Side-chain edits in a minibinder against a DUF3347 protein

The target was a DUF3347 domain-containing protein from Bacteroidota.

Target sequence: MKKLFLSLLFSAASITAFAQKSDAQIEKLYQNYIAIKNALTQDDVAKTSAAAKVFLQSASAVDFKILSEDNVNKLRKDAGAITEAKNIATQRNYFFNLSDNMAAIANHFKVSSTPVYVQYCPMAKGQWLSNEKEIKNPYYGNSMLTCGSVKAEIKK

Starting binder sequence: QTELEEKREALEEVRGQFEAFLKGREERRAKAAAEAGTEEGRKKAKKQDEEDDAFHQDYVTFVVELKAEIAFLALMNQ

Folding the sequences together gives this model.
């Protein structure tokens, strides 16, 4: 009886360990996305490029059983372009699509232990994700940091 | 609430945001003047002014487009 009970616990522990590894990869991806967003709110080209490089590495590390190769390639394309861009305007142009893809991921996976806010600015015609309700617009930065509102809250 | 009413509310919100932008730009220009004694301060101010010009252009474009949508919807509701 104890051996069968330990065998069942071992099997359950293995399934739990895989689920926790999957959560960690997605959570790391989201944290690295937030670093890109925060750098854009500061109008900082170099910091944005550095954050996008880290995001690119974390996207490339996500298990294909979690995110399809096509989805990973979309993330890598945008993050790669942000990494290589030499000005904030070009980085922001690629951040629109990156944010749309991250929103889709956040709706499908638990990306954070805290709520995820989908924020939107009509003038920018773009959304982004934030771990805070306070609006800090990554598309306008210092020019208009407070443009936007919370459009949705993702709770997983 | 109708689409027309929603667009009119959006126009008022955006106009209020532009007023905040103009106030912020005056403050940024005052800071830029205080930092103009260094090359780094002048480069930072030029970069910020270019970004502020881009935002201002986005505002003008957005308002022109939004007013056209409002006029069209108002005509269709007659």
């Amino acid at each position: 009886m104890k051996k069968l009970f330990l065998s069942l616990l071992f099997s359950a522990a293995s399934i739990t360990a895989f689920a926790q590894k999957s959560d960690a990869q997605i959570e790391k991806l989201y944290q690295n996305y937030i670093a890109i967003k925060n750098a854009l709110t500061q109008d900082d080209v170099a910091k944005t490029s550095a954050a996008a490089k880290v995001f690119l590495q974390s996207a490339s590390a996500v298990d294909f059983k979690i995110l399809s190769e096509d989805n990973v390639n979309k993330l890598r394309k945008d993050a790669g372009a942000i990494t290589e861009a030499k000005n904030i305007a070009t980085q922001r142009n690629y951040f629109f699509n990156l944010s749309d893809n991250m929103a889709a991921i956040a709706n499908h996976f638990k990306v954070s232990s805290t709520p995820v806010y989908v924020q939107y600015c009509p003038m920018a015609k773009g959304q982004w994700l934030s771990n805070e309700k306070e609006i800090k617009n990554p598309y306008y930065g210092n020019s208009m940091l407070t443009c936007g509102s919370v459009k949705a809250e993702i709770k997983k | 609430q109708t689409e027309l009413e929603e667009k009119r509310e959006a126009l008022e919100e955006v106009r209020g945001q532009f007023e905040a932008f103009l106030k912020g730009r005056e403050e940024r220009r005052a800071k830029a003047a205080a930092e103009a004694g260094t090359e780094e301060g002048r480069k930072k101010a030029k970069k910020q002014d270019e970004e502020d010009d881009a935002f201002h252009q986005d505002y003008v474009t957005f308002v022109v487009e939004l007013k056209a949508e409002i006029a069209f919807l108002a005509l269709m509701n007659q």

All structures and effects on binding were computed by a predictive model, and none was measured.

In the first step, A20Y with F62N was predicted to bind far worse than the starting design. On the binder's first helix, A20 had grazed target M144, while F62 on the second helix had rested against target P122 and M123. The variant could not be placed reliably. Either a polar amide on that nonpolar patch or crowding by tyrosine could have been responsible.

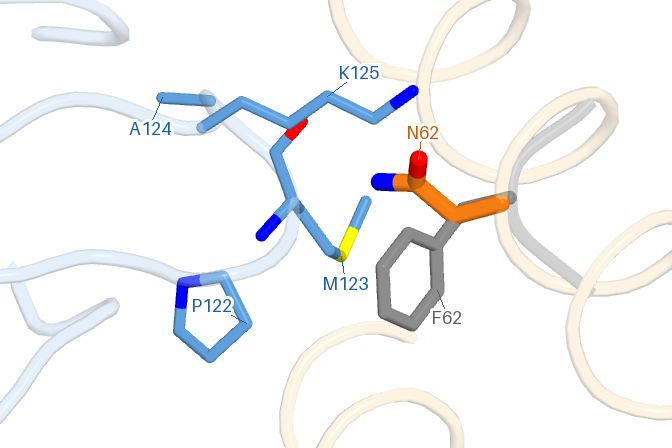
F62N overlaid on the earlier pose near target P122 and M123, with the old side chain gray, the new one orange and target residues blue. The close-ups each come from a single predicted structure, whose polar contacts are dashed; the description keeps to bonds found in a majority of the models.

Given F21Q and K47Q, the binder was expected to fall far short of the current lead, still the starting design, and its position became uncertain. F21 had lain against target S143, whereas K47 had no regular partner, so losing the ring was the likelier cause.

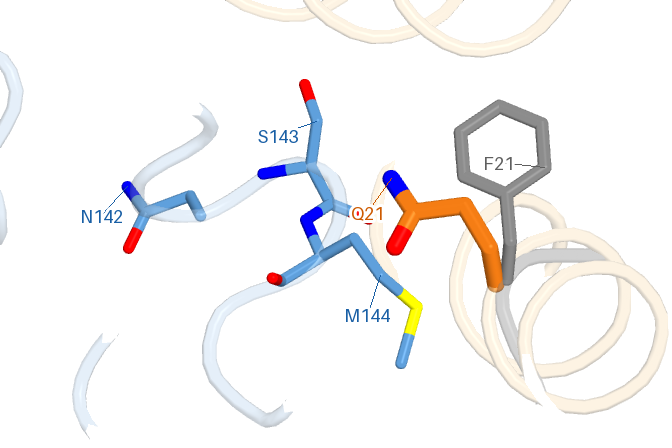
F21Q overlaid on the earlier pose beside target N142, S143 and M144.

The R28Q and Y59H variant bound far worse in the prediction, with no dependable binding mode. Binder R28 had hydrogen-bonded to the backbone of target N142, and binder Y59 had covered target M123. With a contact on each helix altered, the effects could not be separated.

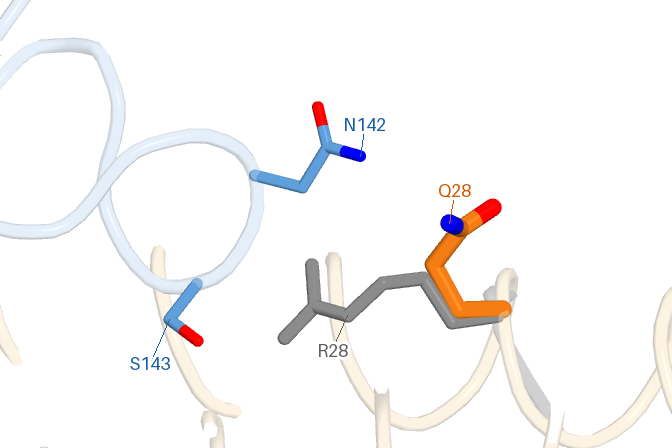
R28Q overlaid on the earlier pose near target N142 and S143.

With R28L alone, the binder was expected to bind far worse, and no clear docking emerged. This step isolated the first-helix arginine. Leucine is shorter and has no side-chain donor, which suggested that the hydrogen bond to the backbone of target N142 was an important anchor.

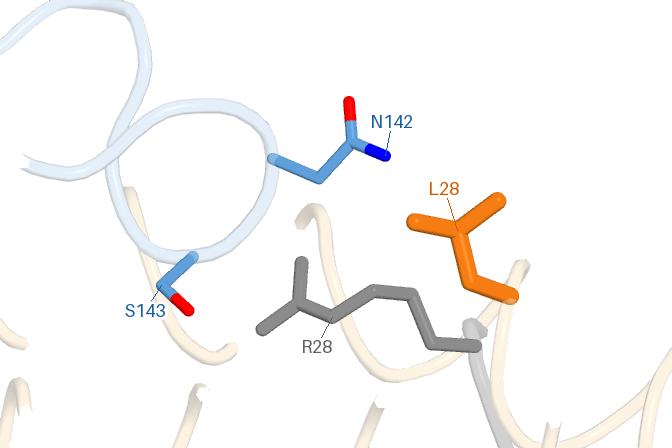
R28L overlaid on the earlier pose near target N142 and S143.

For D52N with F55N, computed binding was far weaker than for the current lead. On the second helix, D52 had hydrogen-bonded to target S143, and F55 had nestled among target M123, Y140, S143 and M144. No reliable complex remained. A small amide probably could not fill the ring's place, although the lost aspartate charge may also have mattered.

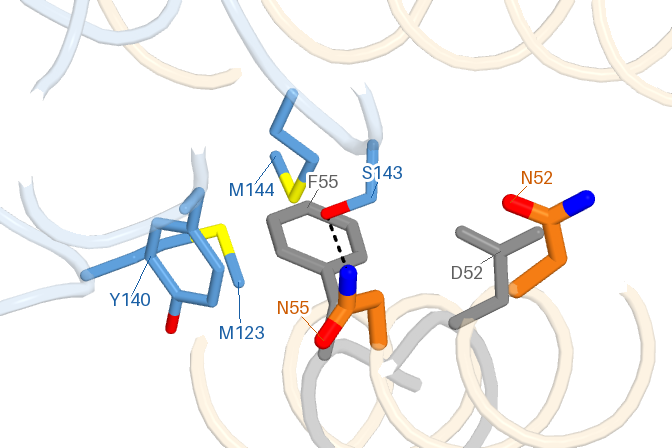
F55N and D52N with target M123, Y140, S143 and M144.

The next step combined F21W and F55R, which greatly diminished predicted binding and left the arrangement unresolved. Arginine would have brought a charge between target M123 and M144, plausibly a poor match, while tryptophan may have been too bulky beside target S143.

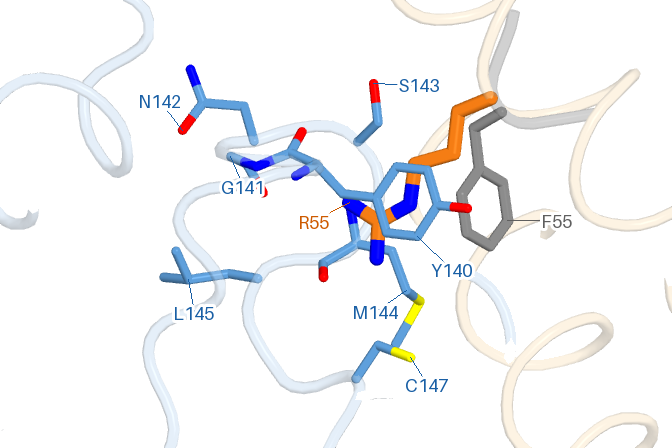
F55R overlaid on the earlier pose near target Y140, S143 and M144.

Compared with the current lead, R28S with D58I was modelled as binding far worse, without a trustworthy placement. Serine was probably too short to reach the backbone of target N142. Binder D58 had both touched and hydrogen-bonded to target Y140, and an isoleucine side chain could not supply that bond.

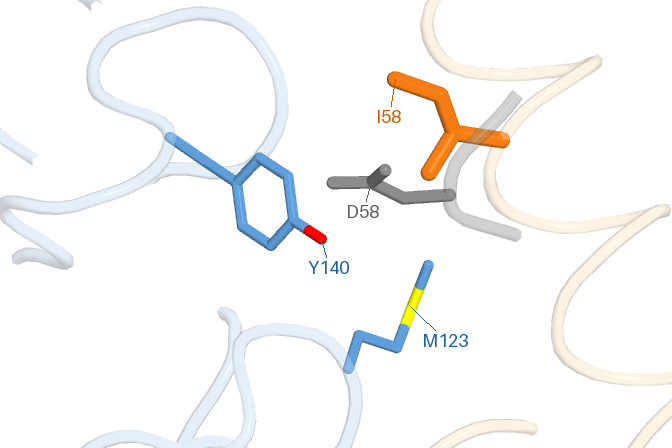
D58I with target M123 and Y140.

Given E51A, the variant was expected to surpass the current lead. On the second helix, E51 had leaned on target I88 but also sat near the negatively charged target D43. Alanine only brushed target S143. Relief of the repulsion between two carboxylates apparently outweighed the lost packing, and E51A was carried forward.

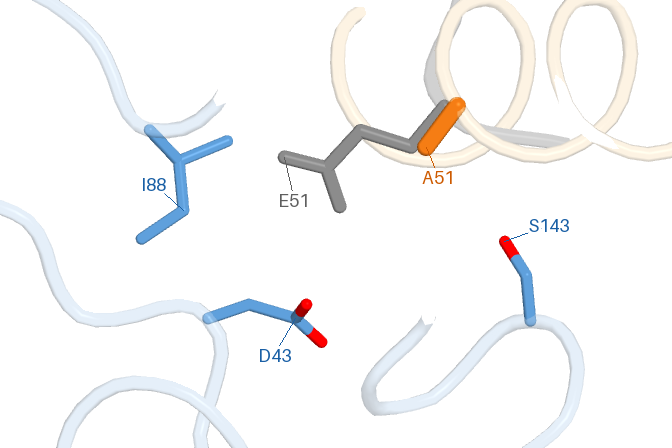
E51A with target D43, I88 and S143.

The Y59R variant was predicted to bind far worse than this new lead. The tyrosine had lain against target M123, and with arginine the binder had no well-defined position. A flat aromatic face probably suited the methionine much better than a flexible, charged side chain did.

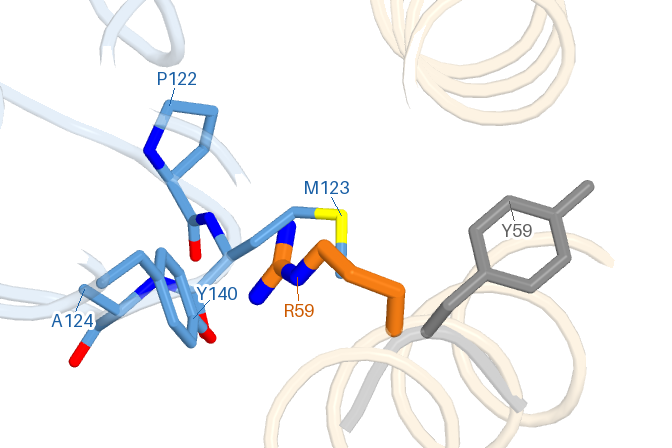
Y59R overlaid on the earlier pose near target P122, M123 and Y140.

On receiving V14D and F21N, the binder was expected to bind far worse, and it could not be docked convincingly. V14 had met target M123, and F21 target S143. Both edits made the first helix's contact face more polar, and burying those groups would presumably have cost favorable interactions with water.

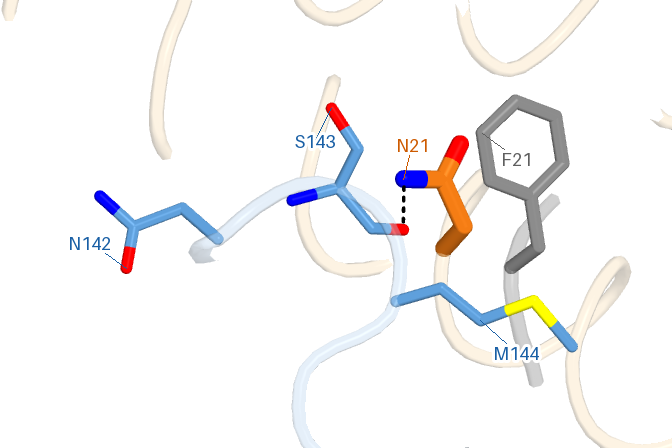
F21N with target N142, S143 and M144.

For E6L, computed binding was about as strong as for the current lead. Neither side chain made a lasting target contact from this site early in the first helix, which fitted the neutral result. The edit was not kept.

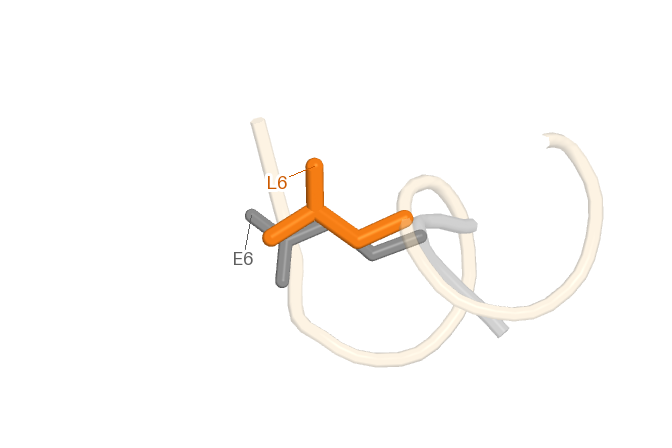
E6L, with no target residue near enough to be drawn.

Next came Q17F with R28K, which left predicted binding essentially unchanged. Binder Q17 had only skimmed target M144, T146 and C147, whereas phenylalanine settled against target P122, C147 and G148. Lysine preserved the bond to the backbone of target N142, suggesting that another long, cationic donor could serve. Elsewhere, binder V14 gained contact with target P122, but binder F21 and D58 lost their packing against target S143 and Y140, respectively, and binder E65 lost its salt bridge to target K125. Gains and losses may have cancelled, and neither edit was retained.

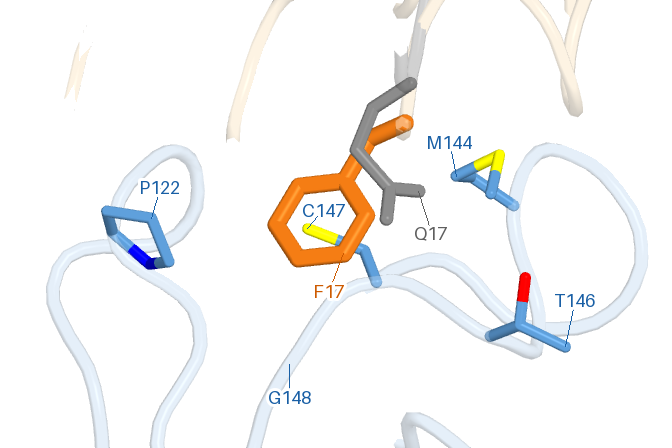
Q17F with target P122, M144, T146, C147 and G148.

Against the current lead, L22K with F62Y was predicted to bind better. Position 22 had no consistent target contact before or after, and tyrosine covered target P122 and M123 as phenylalanine had. Binder Q48 lost some packing against target N142. These contacts did not explain the gain, which could not be assigned to either edit. Both joined E51A in the lead.

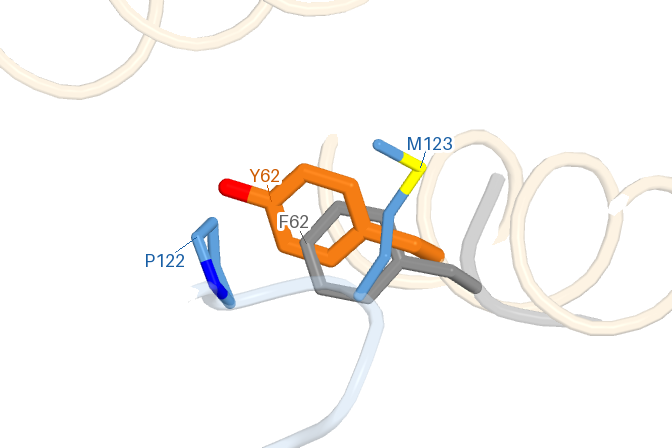
F62Y with target P122 and M123.

Given F55E and Y62F, the variant was expected to fall far below the current lead, and no credible complex formed in the model. Y62F merely restored a ring that had already fitted against target P122 and M123. The likelier cause was therefore F55E, which put a carboxylate where a ring had lain among target M123, Y140 and M144.

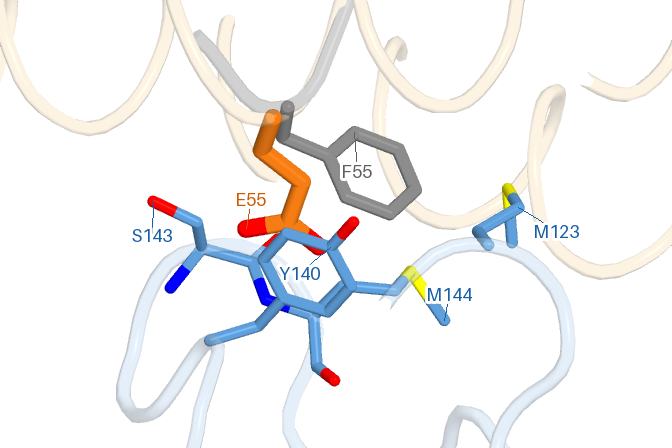
F55E overlaid on the earlier pose near target M123, Y140 and M144.

The A51L and E65K variant bound about as well as the current lead in the prediction. Where alanine had grazed target S143, leucine reached target I88 without restoring a negative charge. Lysine at position 65 gave up the salt bridge to target K125 and found no regular partner. The effects may have offset each other, or both may have been small. Neither edit was kept.

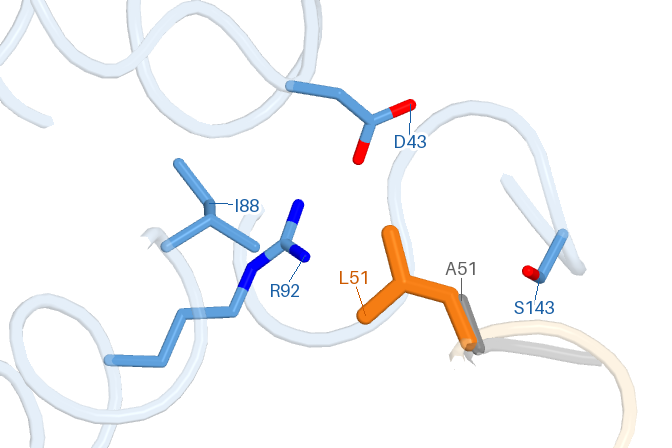
A51L with target D43, I88, R92 and S143.

With Q17W and Y62F, the binder was expected to bind much as before. Q17 had contacted target M144 in the current lead, and tryptophan extended this to target P122, C147 and G148. Either ring at position 62 lay against target P122 and M123. The broader contact brought no net predicted benefit in this pairing, and the lead stayed unchanged.

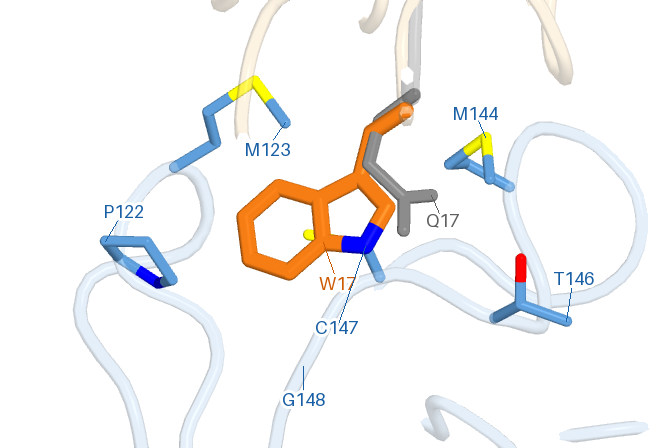
Q17W with target P122, M144, C147 and G148.

For V14A with A20I, computed binding was stronger than for the current lead. Alanine at position 14 retained only a light touch on target M123, while isoleucine at position 20 turned a glancing contact with target M144 into close packing. Binder R28 also gained a hydrogen bond to the backbone of target S143, and binder D58 came against target M123. Shifting nonpolar bulk along the first helix may have seated the binder better, although neither edit was tested alone. Both were kept.

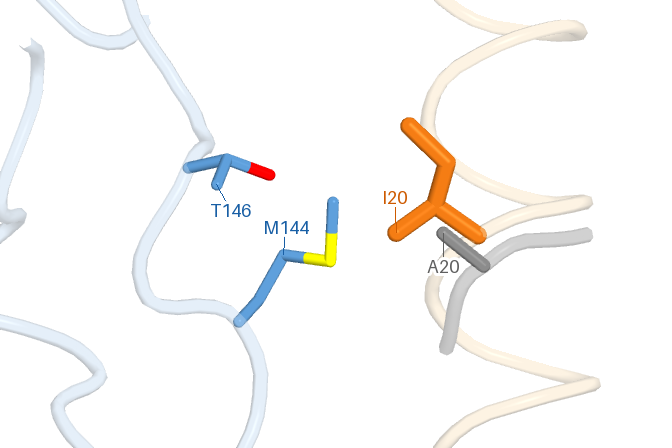
A20I with target M144 and T146.

The best design overall thus carried V14A, A20I, L22K, E51A and F62Y. It was predicted to bind far better than the start, with a confidently modelled interface.

Final binder sequence: QTELEEKREALEEARGQFEIFKKGREERRAKAAAEAGTEEGRKKAKKQDEADDAFHQDYVTYVVELKAEIAFLALMNQ

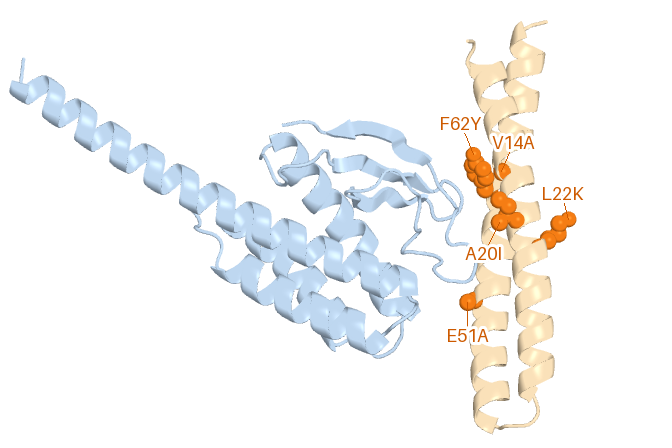
The final complex, with the target pale blue, the binder pale orange and side chains that differ from the start shown as orange spheres.

The predictions favored a binder that covered target P122, M123, Y140 and M144 with aromatic and aliphatic side chains. The second helix supplied F55, Y59 and a ring at position 62, while the first brought I20 and F21 against target M144. Binder position 17 accommodated glutamine or a large ring. Around this core, the favored design had a long donor at position 28, reaching the backbone of target N142 and S143. Binder Q48 and D52 hydrogen-bonded to the same loop, and binder D58 to target Y140. The salt bridge from binder E65 to target K125 appeared more dispensable.

The predictions argued against a negative charge at binder position 51, near target D43, and against leucine at 28 or arginine at 59. They also disfavored replacing the rings at 21, 55 and 62 with nonaromatic polar or charged side chains, although that evidence came entirely from paired edits.